Designing a minibinder against an archaeal pseudouridine synthase

A tryptophan on a helix marks the binding site on our target, the probable tRNA pseudouridine synthase D of Nanoarchaeum equitans. We follow a ranked series of variants of a 67-residue minibinder. All structures and shifts in binding here come from computation, not from measurement.

Target sequence: MRIKEKPEDFVVIEKTNFSIAEPSKYYDQFKFMGIKDNGIPGDYTIYVLKKKNLSTTQAIKIIAKQFRLSKYRISFSGEKDKKAITYQLISIYKGPKKSMFLDNLELYYIGLSDKPVKLGSHLGNYFEIKVYAESPKGFDVFPNYFDVQRFGDKRLVNHLIGKHLIKNECEEAAKILLTFVGKESKKTIKVRQLIKEYWNNIEKLKKVIPLMPKALDIEKAYLQSFIEKKDYCKAFKAIPKWILMLFIHSYQSYIFNETLKMYLKNKTKIIKIRDLLEFYFADYYENIEIPLIGYKVNAKGEIKEIIDYLLDKEGITIEMLKNKKVVGTYRKGFQKMYDLKIKKNQKWLTKFYLEKGSYATVAIRSLFLEPIDF

Starting binder: LKITIDDLGLTGSNLNIFHQGFSFLVFYGQKVYLIPKKYLDPDLSDDDFEKQVTDYIETNKPDEVEI

Folding the sequences together gives this model.
Amino acid sequence: MRIKEKPEDFVVIEKTNFSIAEPSKYYDQFKFMGIKDNGIPGDYTIYVLKKKNLSTTQAIKIIAKQFRLSKYRISFSGEKDKKAITYQLISIYKGPKKSMFLDNLELYYIGLSDKPVKLGSHLGNYFEIKVYAESPKGFDVFPNYFDVQRFGDKRLVNHLIGKHLIKNECEEAAKILLTFVGKESKKTIKVRQLIKEYWNNIEKLKKVIPLMPKALDIEKAYLQSFIEKKDYCKAFKAIPKWILMLFIHSYQSYIFNETLKMYLKNKTKIIKIRDLLEFYFADYYENIEIPLIGYKVNAKGEIKEIIDYLLDKEGITIEMLKNKKVVGTYRKGFQKMYDLKIKKNQKWLTKFYLEKGSYATVAIRSLFLEPIDF
Amino acid sequence: LKITIDDLGLTGSNLNIFHQGFSFLVFYGQKVYLIPKKYLDPDLSDDDFEKQVTDYIETNKPDEVEI
């Protein structure tokens, strides 16, 4: 099945409970997002941001430039998809009480607040997704899998890097980081092949550095540090912490997905759907939380048995998790598509609500029981 | 601190700064900080604000946070 072929095919509308004061003429247009008018006025101007083919970060830079103010006065609850039409709240500290209308960016002033929009404060999202598929023969419930973005959509190896980092296997982590080839440009692929060919040769690796494109800036920083320090573990200090956290979080997500697959298979008959990842689906829902592995997280019963088996198979210990400060948390194991409406008009138009911490693309796989063509 | 890193729109920069209520959430090098907004002037240029943040961290050595 095909989705997200153009931004109009993928509409995301943030659900919030944010309160405003002194609402503008635009408030009634957007109150369906859950925005309340019982707030306290203050130094924050509140807006609905509608964007197309822009990341939230890109949209903020445009707004800051247009209003001639620092981008650090602008706040939001989370990044929204670039290849989409998205609606979200933003706040501006001492911002103008005015709207802005550009081709790919509309900003609707809706009112005042004594509080900024806070990271993670949204409740969930409404989705309107056009799907090129045969029929919606599947389910309105789904296992809360992480999707391909969590693992690196071009290479699908971020969890393997994370595993080796947790195990302190720095050369193995570096080899995957630098040399594993994915759906990348010919220039990028050639660079990775040269690094692999020259793997134990510092003098030849120095010659690769000037050939590395901007897309490999992280790999370049690592390789320069390795050439200097001649230590695979110390060279990881050249990588920003949030990127190292991404690799570790990707491994936690991998174990979470594998735990869900084994759990579901033990509970009921499953349907296998495979595209870039393998997923198991069934008409099955359970209100459970499943660990994202860490040294402060405990599992019970069958979930504990599955996780213990997976970690033993992978050679991951609690001590390794503690040493890397992998705290862990809990994630909802199963999700529902709320208020599901399906209409065929050349394409399937699907409308539904998802709570935060879920992937609409996983929900769509469950609904149609078809792999996504990427 | 209960923030999903995917929600942040992080860049490959050595410095990333986000709002977290009445504080800034700051990714700087190998560490993450939570800095109350009252200690920072947001009316500066972006470059001067970024310098203010890094100077604050280097001078005051605030507590790191885990994510």

That tryptophan is the target's W242. Each variant is made from the best design so far, the parent, and compared with it. Changes are always in the binder.

For binding to the target, is the variant with K37I and P42L an upgrade or a downgrade? Prediction: a large upgrade, and it becomes the parent. Both changes sit in loops. Binder position 37 still only grazes target Y44, while L42 keeps proline's contact with target Y93 and adds a backbone hydrogen bond to target R73. Binder Q20 also gains a hold on target L119, though binder H19 loses some contacts. Removing proline may free the backbone to bond, but neither change is tested alone.

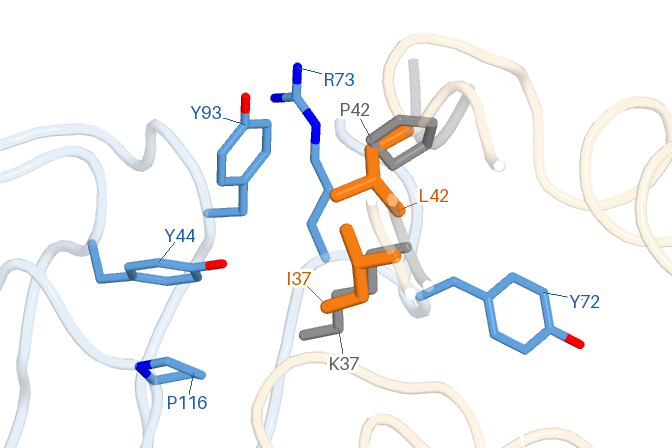
P42L and K37I near target Y44, R73 and Y93, with old side chains gray, new ones orange and target residues blue. Only one of the repeated predictions is pictured each time, with dashes for its possible hydrogen bonds; the text follows the consensus of the predictions, so the two can differ.

Where does the variant with G9H and L10Q stand relative to the parent? Prediction: behind it. In this binder loop, H9 rests against target T57, and Q10 touches target L246 as well as W242. However, neighboring D7 and T11 lose their backbone hydrogen bonds to target E79 and W242, which may outweigh the added contact.

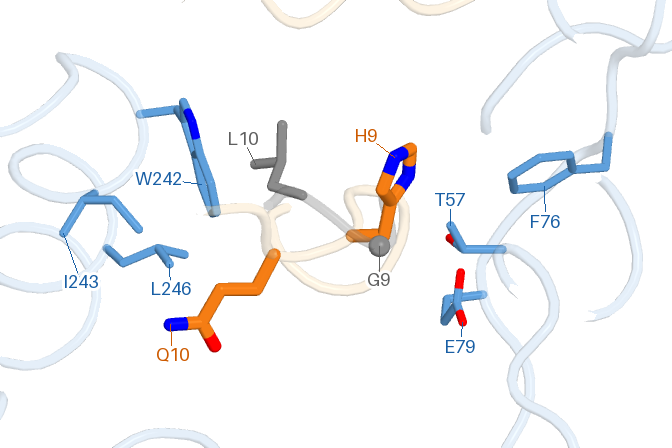
G9H and L10Q with target T57, E79, W242 and L246.

Do F18L and V32D sacrifice predicted binding strength? Prediction: yes, a great deal. In the parent's strands, F18 brushes target L119 and V32 lies against target K241. The variant cannot be placed reliably on the target, so no new contacts explain the loss. Aspartate's poor fit to strands is one possible cause.

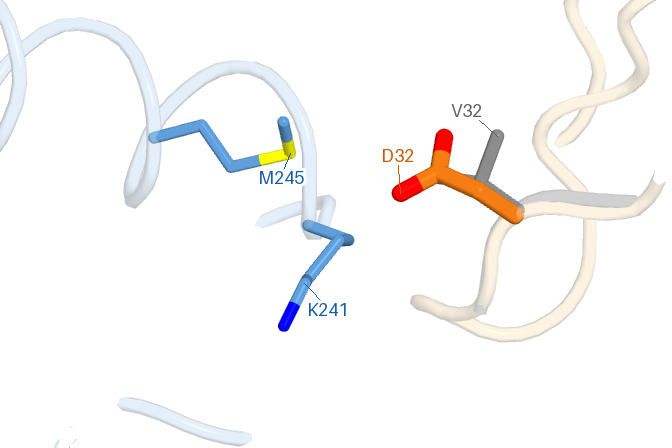
V32D laid onto the parent's pose, beside target K241 and M245.

What is the effect of Q30V with E50I on binding? Prediction: negative. Binder loop residue Q30 hydrogen bonds to the backbone of target K237 and I239, and binder helix residue E50 to target Y72. The nonpolar replacements cannot make these bonds, although I50 still touches the tyrosine. Either loss could matter.

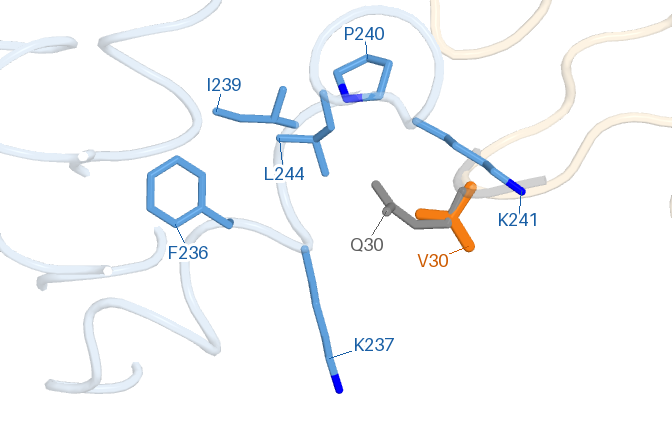
Q30V near target K237, I239 and K241.

In which direction do D6W and D43R shift affinity? Prediction: neither; affinity is likely unchanged, and the parent stays. These loop aspartates give up salt bridges to target R150 and R73, respectively. Binder R43 finds no lasting partner, but W6 settles against target R150 and L246, perhaps making up the difference with its broad ring.

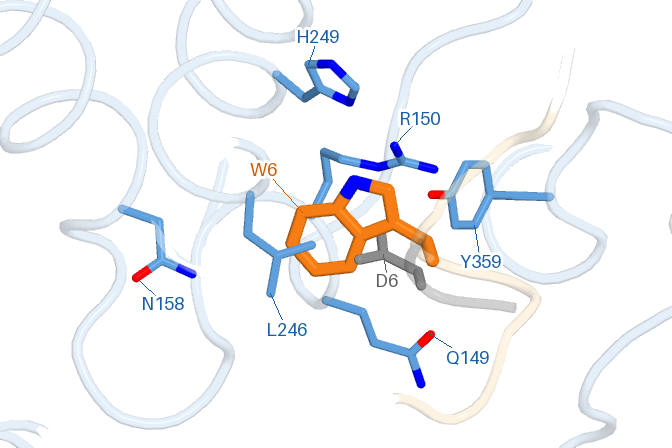
D6W among target R150, L246 and H249.

Is the E50D variant an upgrade or a downgrade for binding? Prediction: a downgrade. Aspartate, like glutamate, touches target Y72 and hydrogen bonds to it, so the contacts do not explain the result. The shorter side chain may reach less comfortably from the binder's helix.

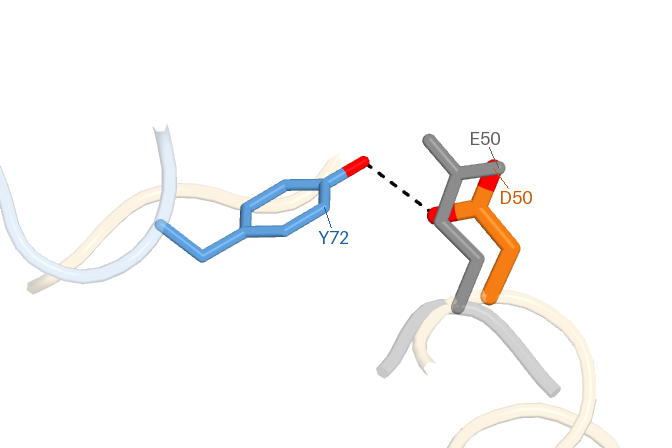
E50D beside target Y72.

Would you tell me where Q30F stands against the parent in binding? Prediction: behind it. Phenylalanine still leans on target K237, but the hydrogen bonds to the backbone of target K237 and I239 disappear. Since this change comes alone and agrees with the valine variant, we can infer that glutamine's amide offers something nonpolar contact does not replace.

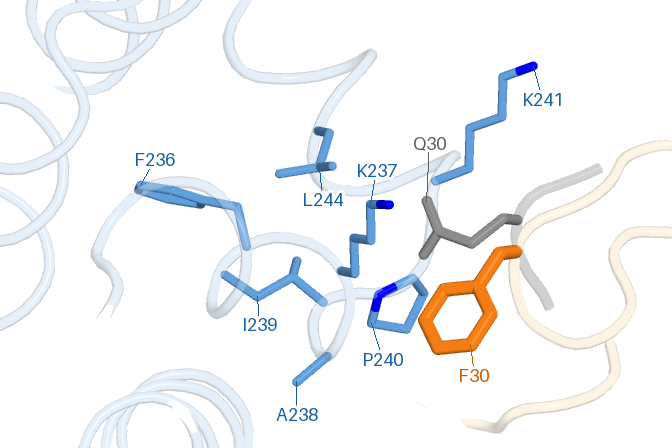
Q30F near target K237, I239 and P240.

Do F27I and L42F cost any predicted binding strength? Prediction: yes, strength is lost. Binder strand position 27 still meets target W242. Binder F42 lies against target R73 and Y93 but lacks leucine's backbone hydrogen bond to that arginine. The missing bond, or the missing aromatic ring beside the tryptophan, may be responsible.

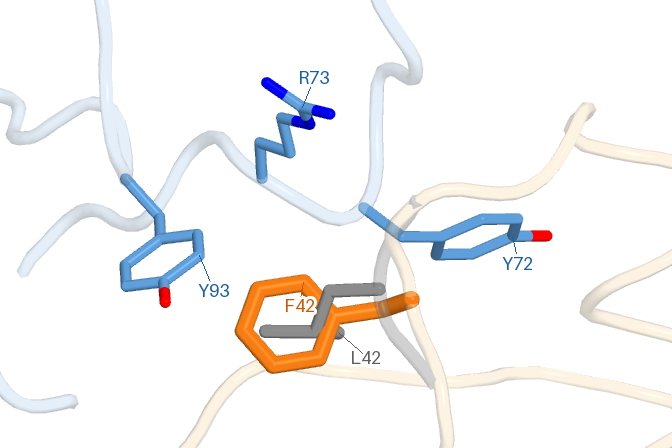
L42F with target Y72, R73 and Y93.

How do K2H and F27S affect binding? Prediction: negatively. Binder loop position 2 hardly reaches the target before or after. Binder S27 touches target W242 and adds a hydrogen bond to it, while binder D43 loses its salt bridge to target R73. Both replacements of F27 are consistent with a preference for a ring there, though neither comes alone.

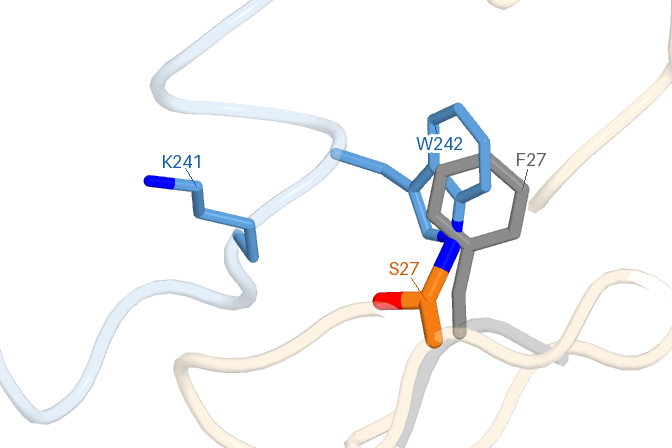
F27S beside target K241 and W242.

Which way do G12V and I17Y move affinity? Prediction: downward; it likely drops sharply. Binder loop residue G12 skims target W242, whereas valine holds no steady contact. Binder strand position 17 stays against target Y72. Elsewhere, binder D7 loses its backbone bond to target E79, and binder L8 leaves target L119. Added bulk at either changed position may disturb the fit.

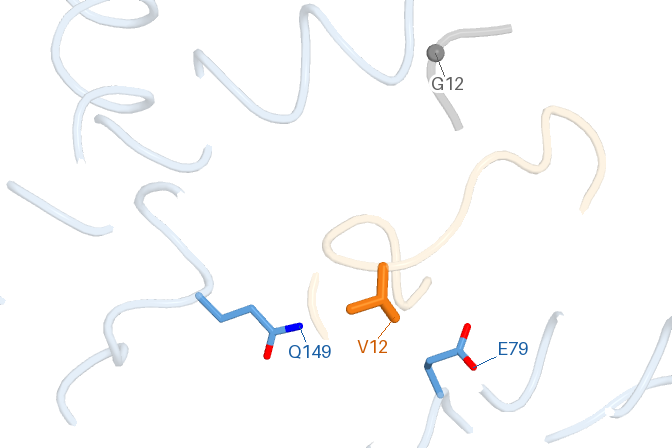
G12V near target E79 and Q149, with the parent laid onto the variant's pose.

Upgrade or downgrade: what do G29V and D46W mean for binding? Prediction: a large downgrade. In the parent, loop residue G29 bonds backbone to backbone with target K241. Its helix residue D46 hydrogen bonds to target S70 and the backbone of target K71. The variant has no trustworthy pose, so we can only suspect that these close polar approaches leave little room for larger side chains.

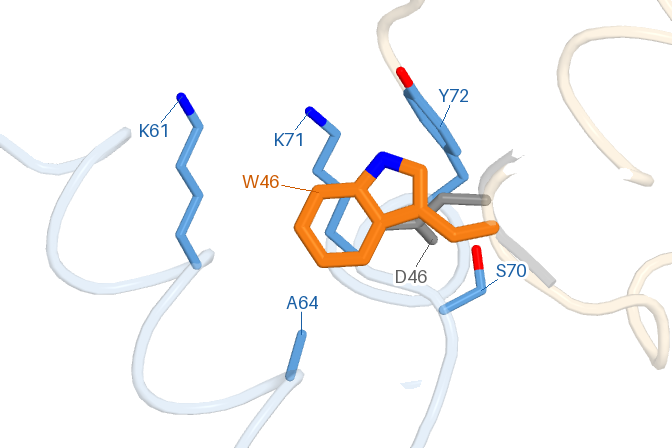
D46W with target S70, K71 and Y72.

Where do Q20Y and D43E place the binder relative to the parent? Prediction: ahead, and this variant becomes the parent. On the binder's first strand, Y20 keeps contact with target K118 and L119 but gives up glutamine's hydrogen bond to the latter's backbone. The longer acid at binder position 43 switches its salt bridge from target R73 to K94. The ring's broad face, the new pairing, or both may help.

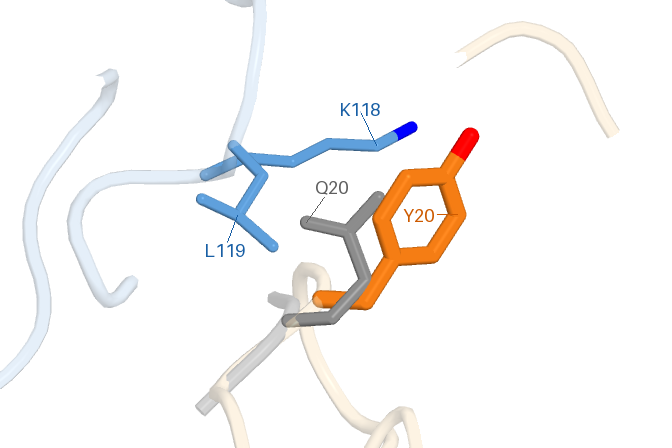
Q20Y beside target K118 and L119.

Is predicted binding strength sacrificed by L8H with I17Y? Prediction: yes, heavily. Binder loop residue L8 nestles against target L119, whereas histidine only grazes target G78 and E79. Binder Y17 still meets target Y72, but the pose shifts and binder L10 leaves target W242. Both variants containing I17Y fall far behind, which casts suspicion on it without isolating it.

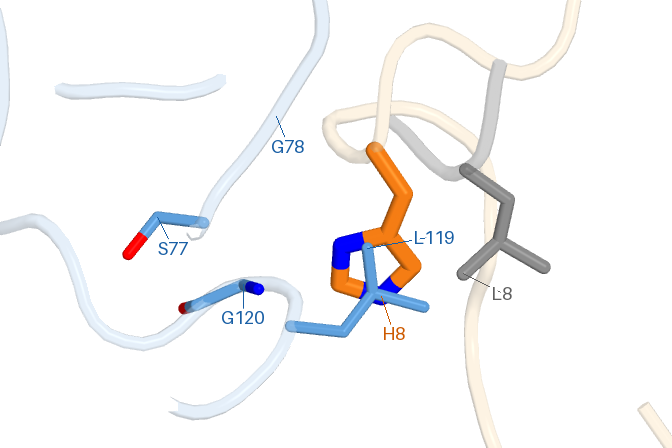
L8H near target G78 and L119, with the parent laid onto the variant's pose.

What verdict describes the effect of F22Y and I37Y on binding? Prediction: negative. Binder loop residue F22 spans target K115 and P116, while tyrosine keeps only the proline contact, and binder Y20 loses touch with target K118. Binder position 37 remains peripheral. Looser packing along this target loop is a plausible cause.

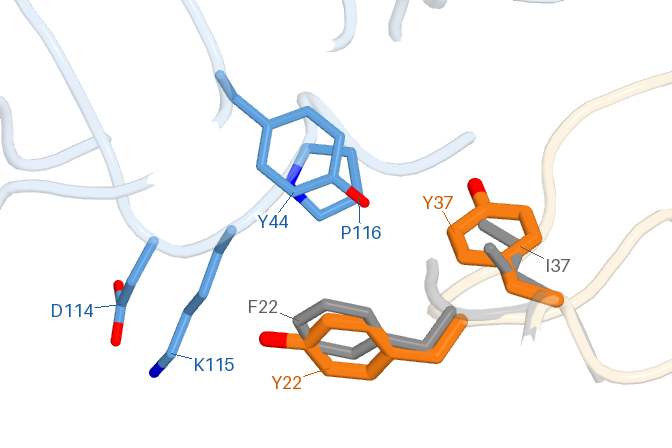
F22Y and I37Y with target Y44, K115 and P116.

In which direction does T4D shift affinity? Prediction: upward; affinity likely rises, and the change is kept. Threonine in this binder loop scarcely reaches target R150, but aspartate forms a salt bridge with it. Binder D6 keeps its own bridge to that arginine and gains a hydrogen bond to target H249. These gains seem to outweigh the backbone bonds lost by binder D7 and G29.

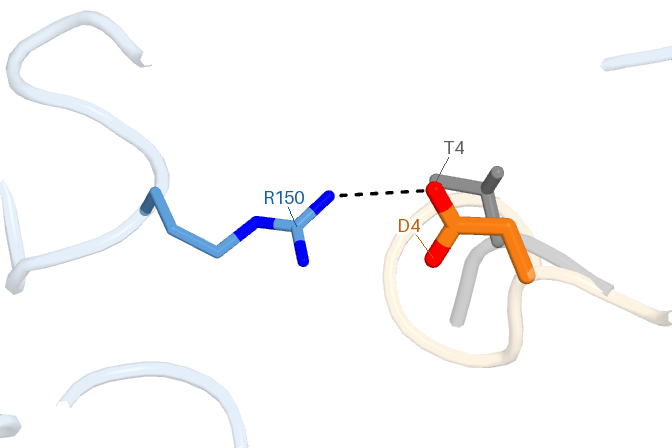
T4D beside target R150.

The best design overall carries T4D, Q20Y, K37I, P42L and D43E. It is predicted to bind far better than the start, with a confidently modelled interface.

Final binder: LKIDIDDLGLTGSNLNIFHYGFSFLVFYGQKVYLIPIKYLDLELSDDDFEKQVTDYIETNKPDEVEI

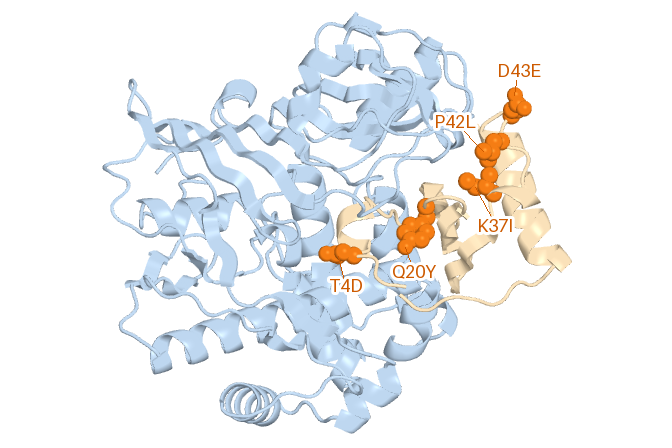
The whole final complex, target pale blue and binder pale orange, with side chains that differ from the start as orange spheres.

What, then, does this target want? The predictions favor acids at binder positions 4 and 6 facing target R150, although tryptophan at 6 appears tolerable. They favor a glutamine at binder position 30 that bonds to the target's backbone, and glutamate over aspartate at 50, beside target Y72. Binder L42, Y20 and E43 belong to favored pairs of changes, so their separate worth is uncertain.

Nonpolar contact carries much of the remaining modelled interface: binder I5 against target M245 and L246, binder L8 against target L119, binder L10 and F27 against target W242, binder I17 and F49 against target Y72, and binder F22 against target K115 and P116. With the caution that paired changes share the blame, the predictions favor avoiding polar replacements at binder positions 8, 10, 22, 27 and 32, and extra bulk at 12, 17, 29 and 46.